Researcher: The target is bacterial large ribosomal subunit protein bL17: MKKKKKGRKLSRKRDQRKALLKSLARELFLREKIKTTEAKAKELRSFAERFIERAKEKNLTNLRYLRKYFAKDVVKKLFDEIGPRYKERKGGYTRIIKIGYREGDRAKMVIIELV

The starting design is a 91-residue minibinder: NPEEGMTGEEKVLYRIAEVLFKKLIKKANRVKNRFKNGELDVDQLKDLIEAMIDEGKKFPKHPELTSKFINIVYEMEELAEEKEAELAALQ

Structure prediction before any mutation:
């Protein structure tokens, strides 16, 4: 029974993290520059750059893939603006800029942005 | 000329894809118009969008007409969002 409880706890935490990453990626693609904690930005970087890589090729396989994560406004921007912008670049589509610590919890804060 | 530099086999596949995507685009425009005319509800439109994407995934590559079809998908999704907002406002 402890195994079921632990499995459910991990599943909820994983689901919450995935939802957070999708929300942050949406903001990153629409606003192209966002402020967040360093821990979240590092995780977001690897997550977001996979979508940018897919967006370099505007095809129905990649349309299906991107639509699993994002509504049409983000998918359209990925295909029509972001993907073509980085077509000749081989990775490194984001940069992280350290900006200090949040007062309450002293979380290290950064800006993550498209390059 | 989009066929420039293609092998004979590549040209055949490109021309096959052209025929298939033109038919799919015509279907997509008919579905869009039926929705605008009130002949389909939002759920029916969404189901038809998914089916047309699945259909087109099976076709040989045709970048130009694929992009044209995707733009029609964007238009249909916008119409669905507008209808959903309209229905929500009636509550």

Modeller: The structures and binding effects here are model predictions, and experiments might show something different.

Researcher: What do I70L and E78L do in the binder's third helix?

Modeller: The variant is predicted to bind much more weakly than the starting design, our reference. I70 rests against target K58, N59, L60 and L63, while E78 lies against target K72. No reliable pose emerges. Leucine may fit the I70 site poorly, and at 78 it loses a charge suited to lysine.

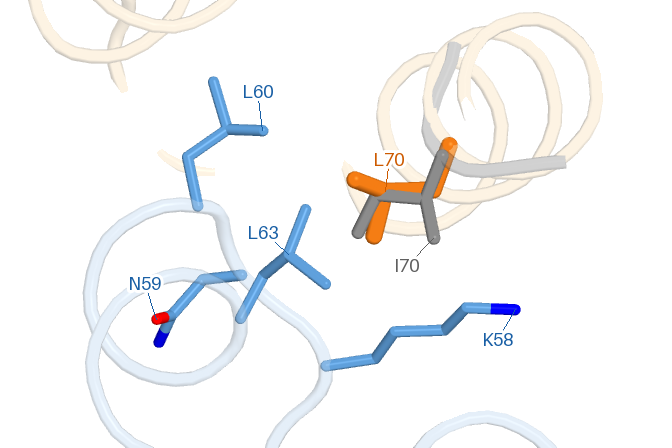
I70L is shown by target K58, N59, L60 and L63, with the old side chain gray, the new one orange and target residues blue. In every panel, a dashed line is a polar contact in that particular model; only those that persist from model to model count as bonds in the text.

Researcher: What about E50D with I70S?

Modeller: Predicted affinity falls sharply, and the binder's placement is uncertain. E50, in the second helix, forms salt bridges with target R64 and R67. Aspartate keeps that charge, so the likelier problem is small, polar serine leaving the target's leucines uncovered.

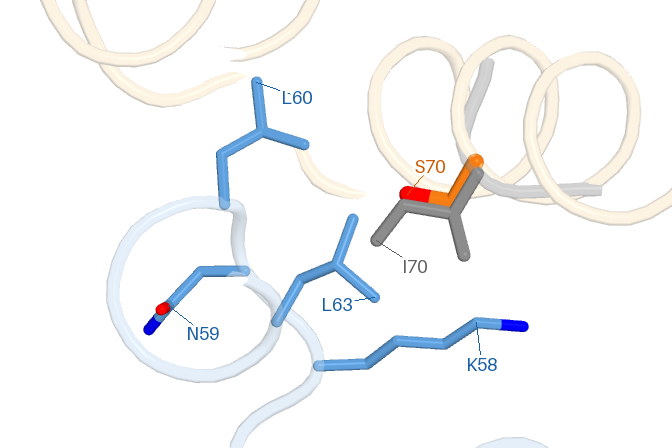
I70S is overlaid on the reference pose near target K58, N59, L60 and L63.

Researcher: And I53E, F69R and E81P?

Modeller: They are predicted to destabilize the complex severely, leaving no dependable pose. Binder I53 touches target L63, R64 and R67, F69 touches target L60, and E81 pairs with target K72. Charges beside the leucines could be costly, and proline may disrupt the third helix.

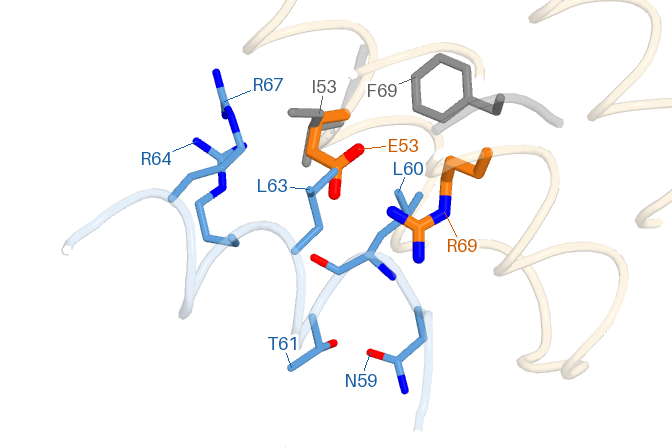
I53E and F69R are overlaid on the reference pose around target L60, L63, R64 and R67.

Researcher: How do I70F, E77G and E78I fare?

Modeller: Predicted affinity is far lower, with no clear binding arrangement. Phenylalanine may crowd the I70 site, glycine removes E77's salt bridge to target R67, and isoleucine offers target K72 no polar partner. Any of these could contribute.

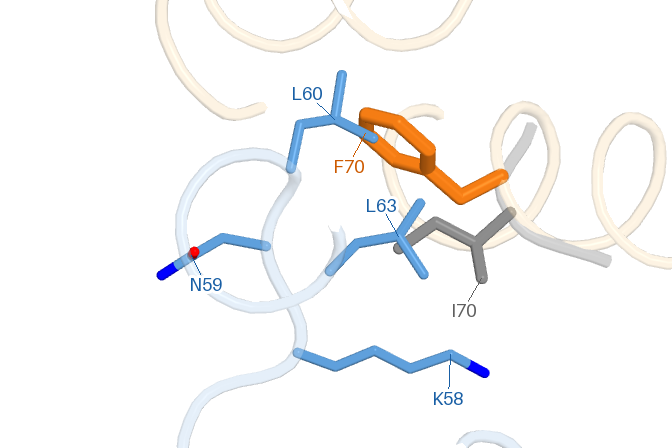
I70F is overlaid on the reference pose beside target K58, N59, L60 and L63.

Researcher: Suppose the changes are I53D and E77Q.

Modeller: That is predicted to diminish binding greatly, and the pose is unresolved. Aspartate might seem suited to the target's arginines, but I53 probably supplies nonpolar cover for their stems and for L63. Glutamine also removes a charge facing target R67.

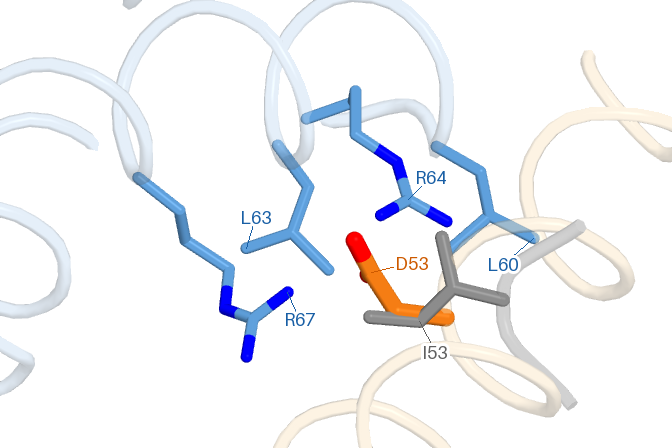
I53D is overlaid on the reference pose near target L60, L63, R64 and R67.

Researcher: And I53T with E77K?

Modeller: This variant is also predicted to bind far more weakly, without a trustworthy pose. Threonine keeps isoleucine's branching but is smaller and more polar, and lysine at 77 would probably repel target R67.

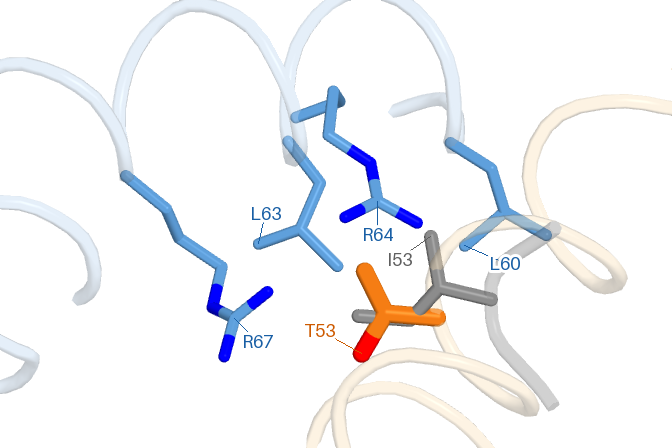
I53T is overlaid on the reference pose near target L60, L63, R64 and R67.

Researcher: What happens with E50Y and N71W?

Modeller: Predicted affinity drops steeply. Binder N71 only grazes target K58, whereas tryptophan, in a different pose, lies against target L63, R67, K72, V75 and K76. Tyrosine at 50 makes no stable contact. The new packing apparently cannot make up for the lost salt bridges and altered placement.

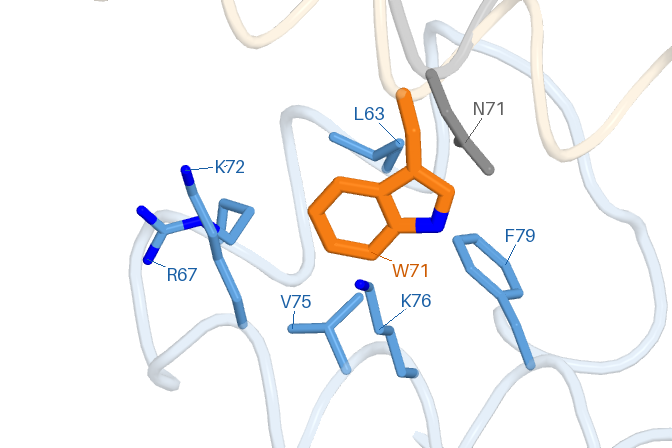
N71W is shown by target L63, R67, K72, V75, K76 and F79, with the old binder overlaid on the new pose.

Researcher: What about E50R, K57L and E81R?

Modeller: The complex is predicted to be strongly destabilized, with no reliable pose. Binder K57 touches target L60 but sits near the like-charged R64, so leucine could relieve repulsion. However, both new arginines replace acids that paired with basic target residues, which plausibly outweighs any benefit.

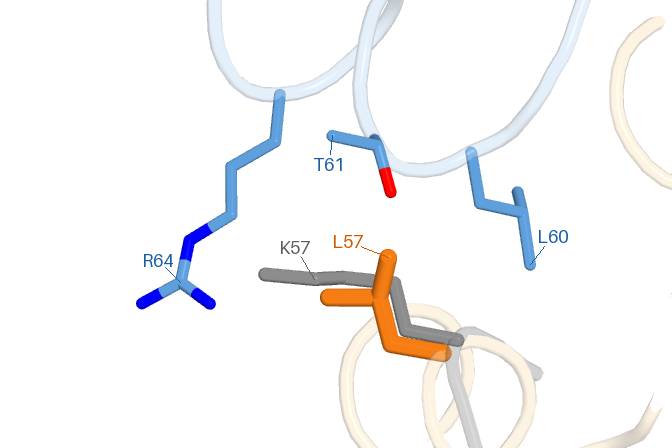
K57L is shown with target L60, T61 and R64.

Researcher: And E50K with K57R?

Modeller: Predicted affinity is lower. Arginine at 57 touches target T61 as well as L60, but remains near R64. Lysine at 50 only brushes R64, and binder I53 loses contact with target R67. Losing the salt bridges from 50 is the likely cost.

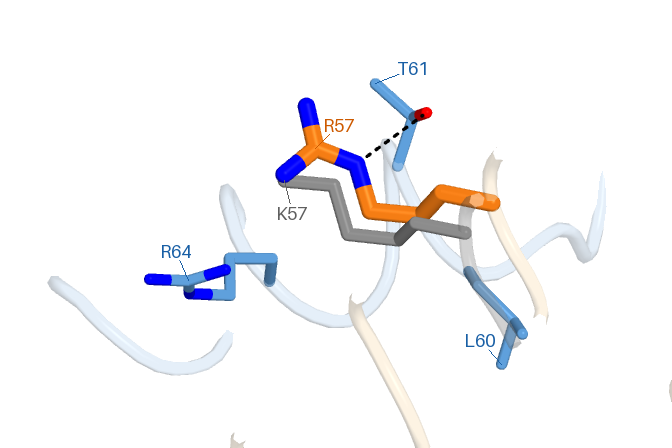
K57R is shown with target L60, T61 and R64.

Researcher: How about E50D, E78Q and L90A?

Modeller: These are predicted to boost binding, and the variant becomes the reference. D50 keeps the salt bridges to target R64 and R67, trading a backbone hydrogen bond for packing against R64. Q78 adds a hydrogen bond to target K72, although binder E81 loses its salt bridge there. Binder I53 now reaches target L60, while position 90 stays out of steady contact. The credit cannot be divided, but the result points to I70S as the earlier trouble alongside E50D.

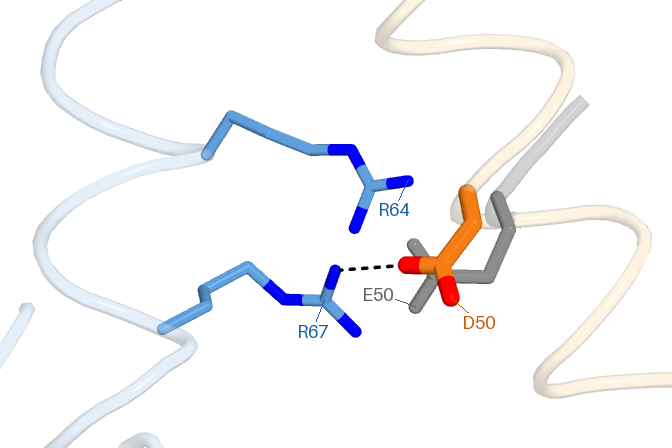
E50D is shown with target R64 and R67.

Researcher: From there, what do I49A and E77I do?

Modeller: Predicted affinity falls a long way. Alanine loses I49's faint contact with target R67. Isoleucine at 77 lies against target R67 and K72 but cannot form the salt bridge, and binder I53 slips off R67. New contacts from binder V73 and E81 do not appear to compensate.

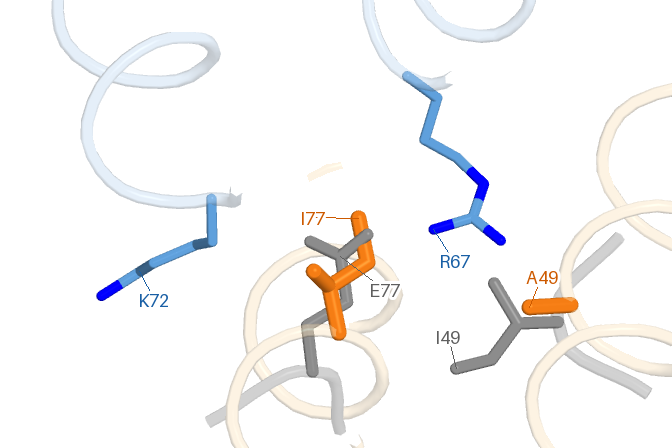
E77I and I49A are shown with target R67 and K72.

Researcher: What about F21M, V73A and Y74L?

Modeller: Predicted affinity is essentially unchanged, so the reference stays. In the first helix, methionine loses F21's contact with target L60, and position 73 still only skims target L63. Leucine at 74 keeps tyrosine's contacts with target K72 and K76 and adds L63, R67 and V75. That may offset the losses, which include binder D50's salt bridge to R67.

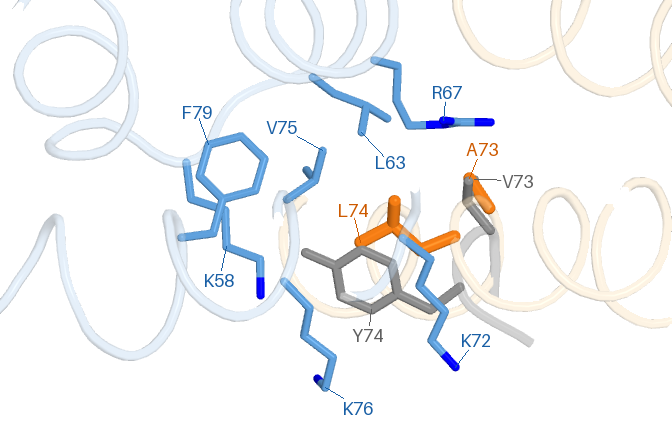
Y74L and V73A are shown near target L63, R67, K72, V75 and K76.

Researcher: And D50Q with S67T?

Modeller: The variant is predicted to bind much more weakly. Glutamine offers a hydrogen bond to target R67 in place of salt bridges to R64 and R67, and threonine loses S67's hydrogen bond to target K58. These similar-looking residues seem to lack the charge or geometry needed.

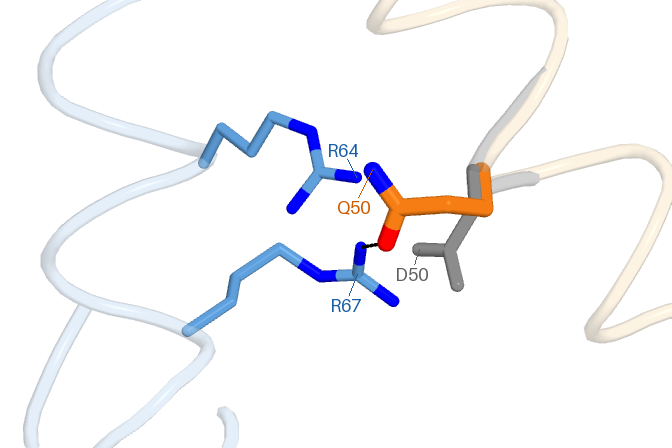
D50Q is shown with target R64 and R67.

Researcher: What comes of N71E and E77D?

Modeller: They are predicted to stabilize the complex, and both carry into the new reference. E71 exchanges a glancing contact with target K58 for a salt bridge to target K76, despite the nearby negative charge of target D80. D77 keeps the R67 salt bridge and K72 contact, and binder V73 settles against target L63 and R67. Either the added charge pair or the closer packing could explain the gain.

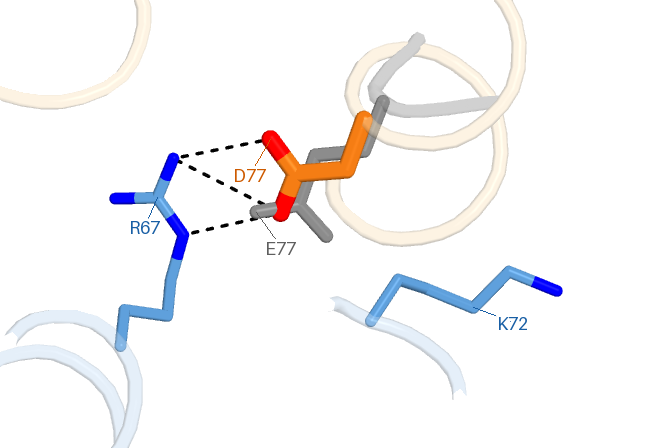
E77D is shown with target R67 and K72.

Researcher: What about G56A and E71D?

Modeller: Predicted affinity is much lower. Alanine at 56, like glycine, hardly meets target L60. Aspartate at 71 loses the salt bridge to target K76, probably because it is too short. The binder also loses S67's hydrogen bond to K58 and V73's contact with L63, and the added methyl at 56 may share responsibility.

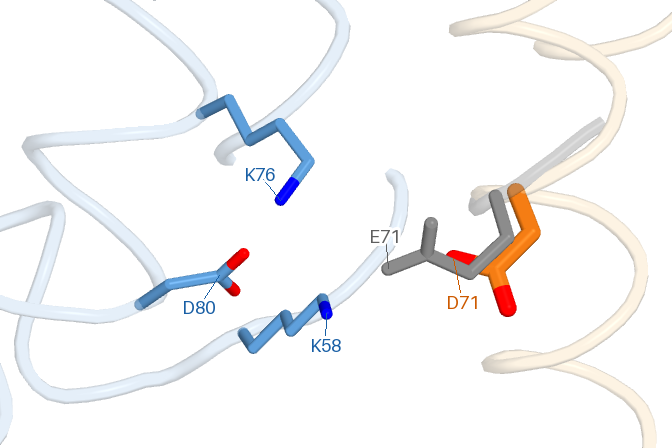
E71D is shown with target K58, K76 and D80.

Researcher: And I49D, I53W and S67W?

Modeller: They are predicted to diminish binding severely, and no convincing pose remains. Tryptophan may be too bulky where I53 fits against target L60, L63, R64 and R67, and at 67 it removes the hydroxyl that bonds to target K58. The effect of aspartate at 49, near target R67, is unclear.

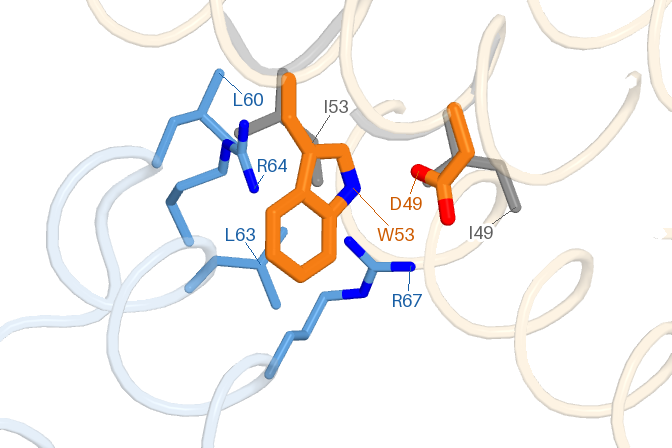
I53W and I49D are overlaid on the reference pose near target L60, L63, R64 and R67.

Researcher: How do D54N and D77S compare?

Modeller: Predicted affinity drops markedly. Asparagine at 54 still meets target R64, and serine at 77 still meets target R67, but both salt bridges become hydrogen bonds. Binder F21 and S67 also lose their contacts with target L60 and K58. This suggests the arginines favor charged partners over merely polar ones.

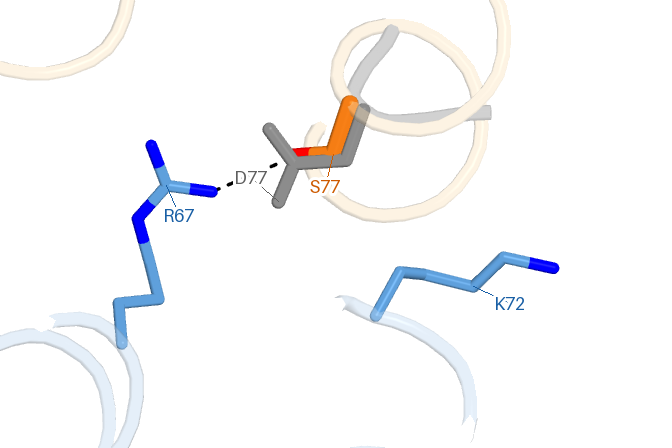
D77S is shown with target R67 and K72.

Researcher: What about D50F, F69Y and E81D?

Modeller: The variant is predicted to bind far more weakly, with its pose uncertain. Phenylalanine cannot replace D50's salt bridges, and tyrosine may put a hydroxyl near target L60. E81 only grazes target A71 and K72, so shortening it probably matters less.

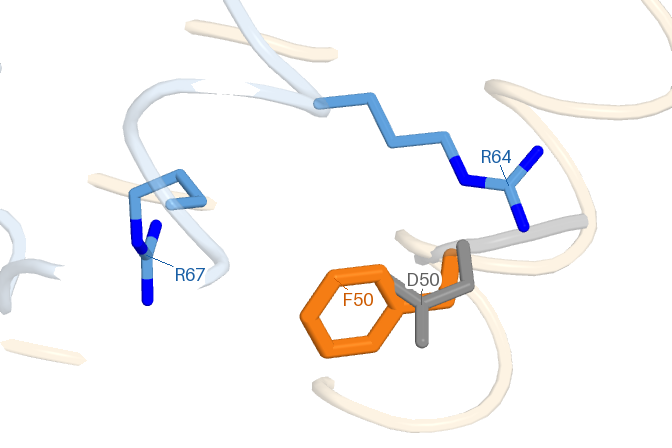
D50F is shown with target R64 and R67.

Researcher: Which design is best overall?

Modeller: The one carrying E50D, N71E, E77D, E78Q and L90A. It has a confidently modelled interface and is predicted to bind much more tightly than the start: NPEEGMTGEEKVLYRIAEVLFKKLIKKANRVKNRFKNGELDVDQLKDLIDAMIDEGKKFPKHPELTSKFIEIVYEMDQLAEEKEAELAAAQ

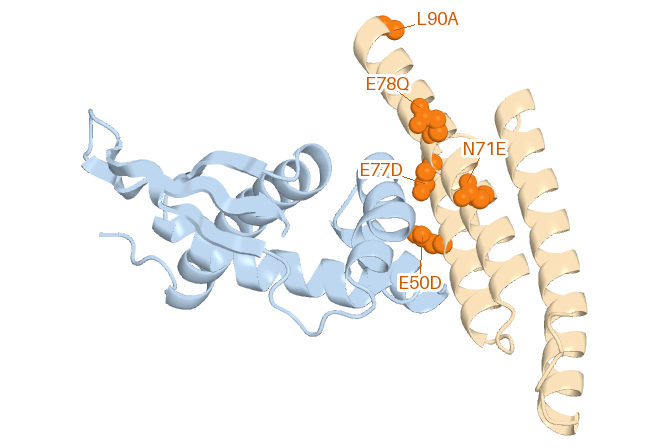
The final complex shows the target in pale blue, the binder in pale orange and the side chains changed from the start as orange spheres.

Researcher: What does this target want from a binder?

Modeller: The predictions favor a nonpolar core bordered by acids. Binder I53 and I70 cover target L60 and L63, supported by F21, F69 and V73. Acids at binder 50, 54 and 77 pair with target R64 and R67, and the best design uses aspartate at each. At 71, the longer glutamate reaches target K76. Binder S67 and Q78 provide hydrogen bonds to target K58 and K72, while position 74 appears to accept tyrosine or leucine.

The predictions argue against neutral or positive residues at 50 and 77, and against replacing either core isoleucine, even with another hydrophobic residue. Because the changes always come in groups, these preferences are inferences from recurring patterns.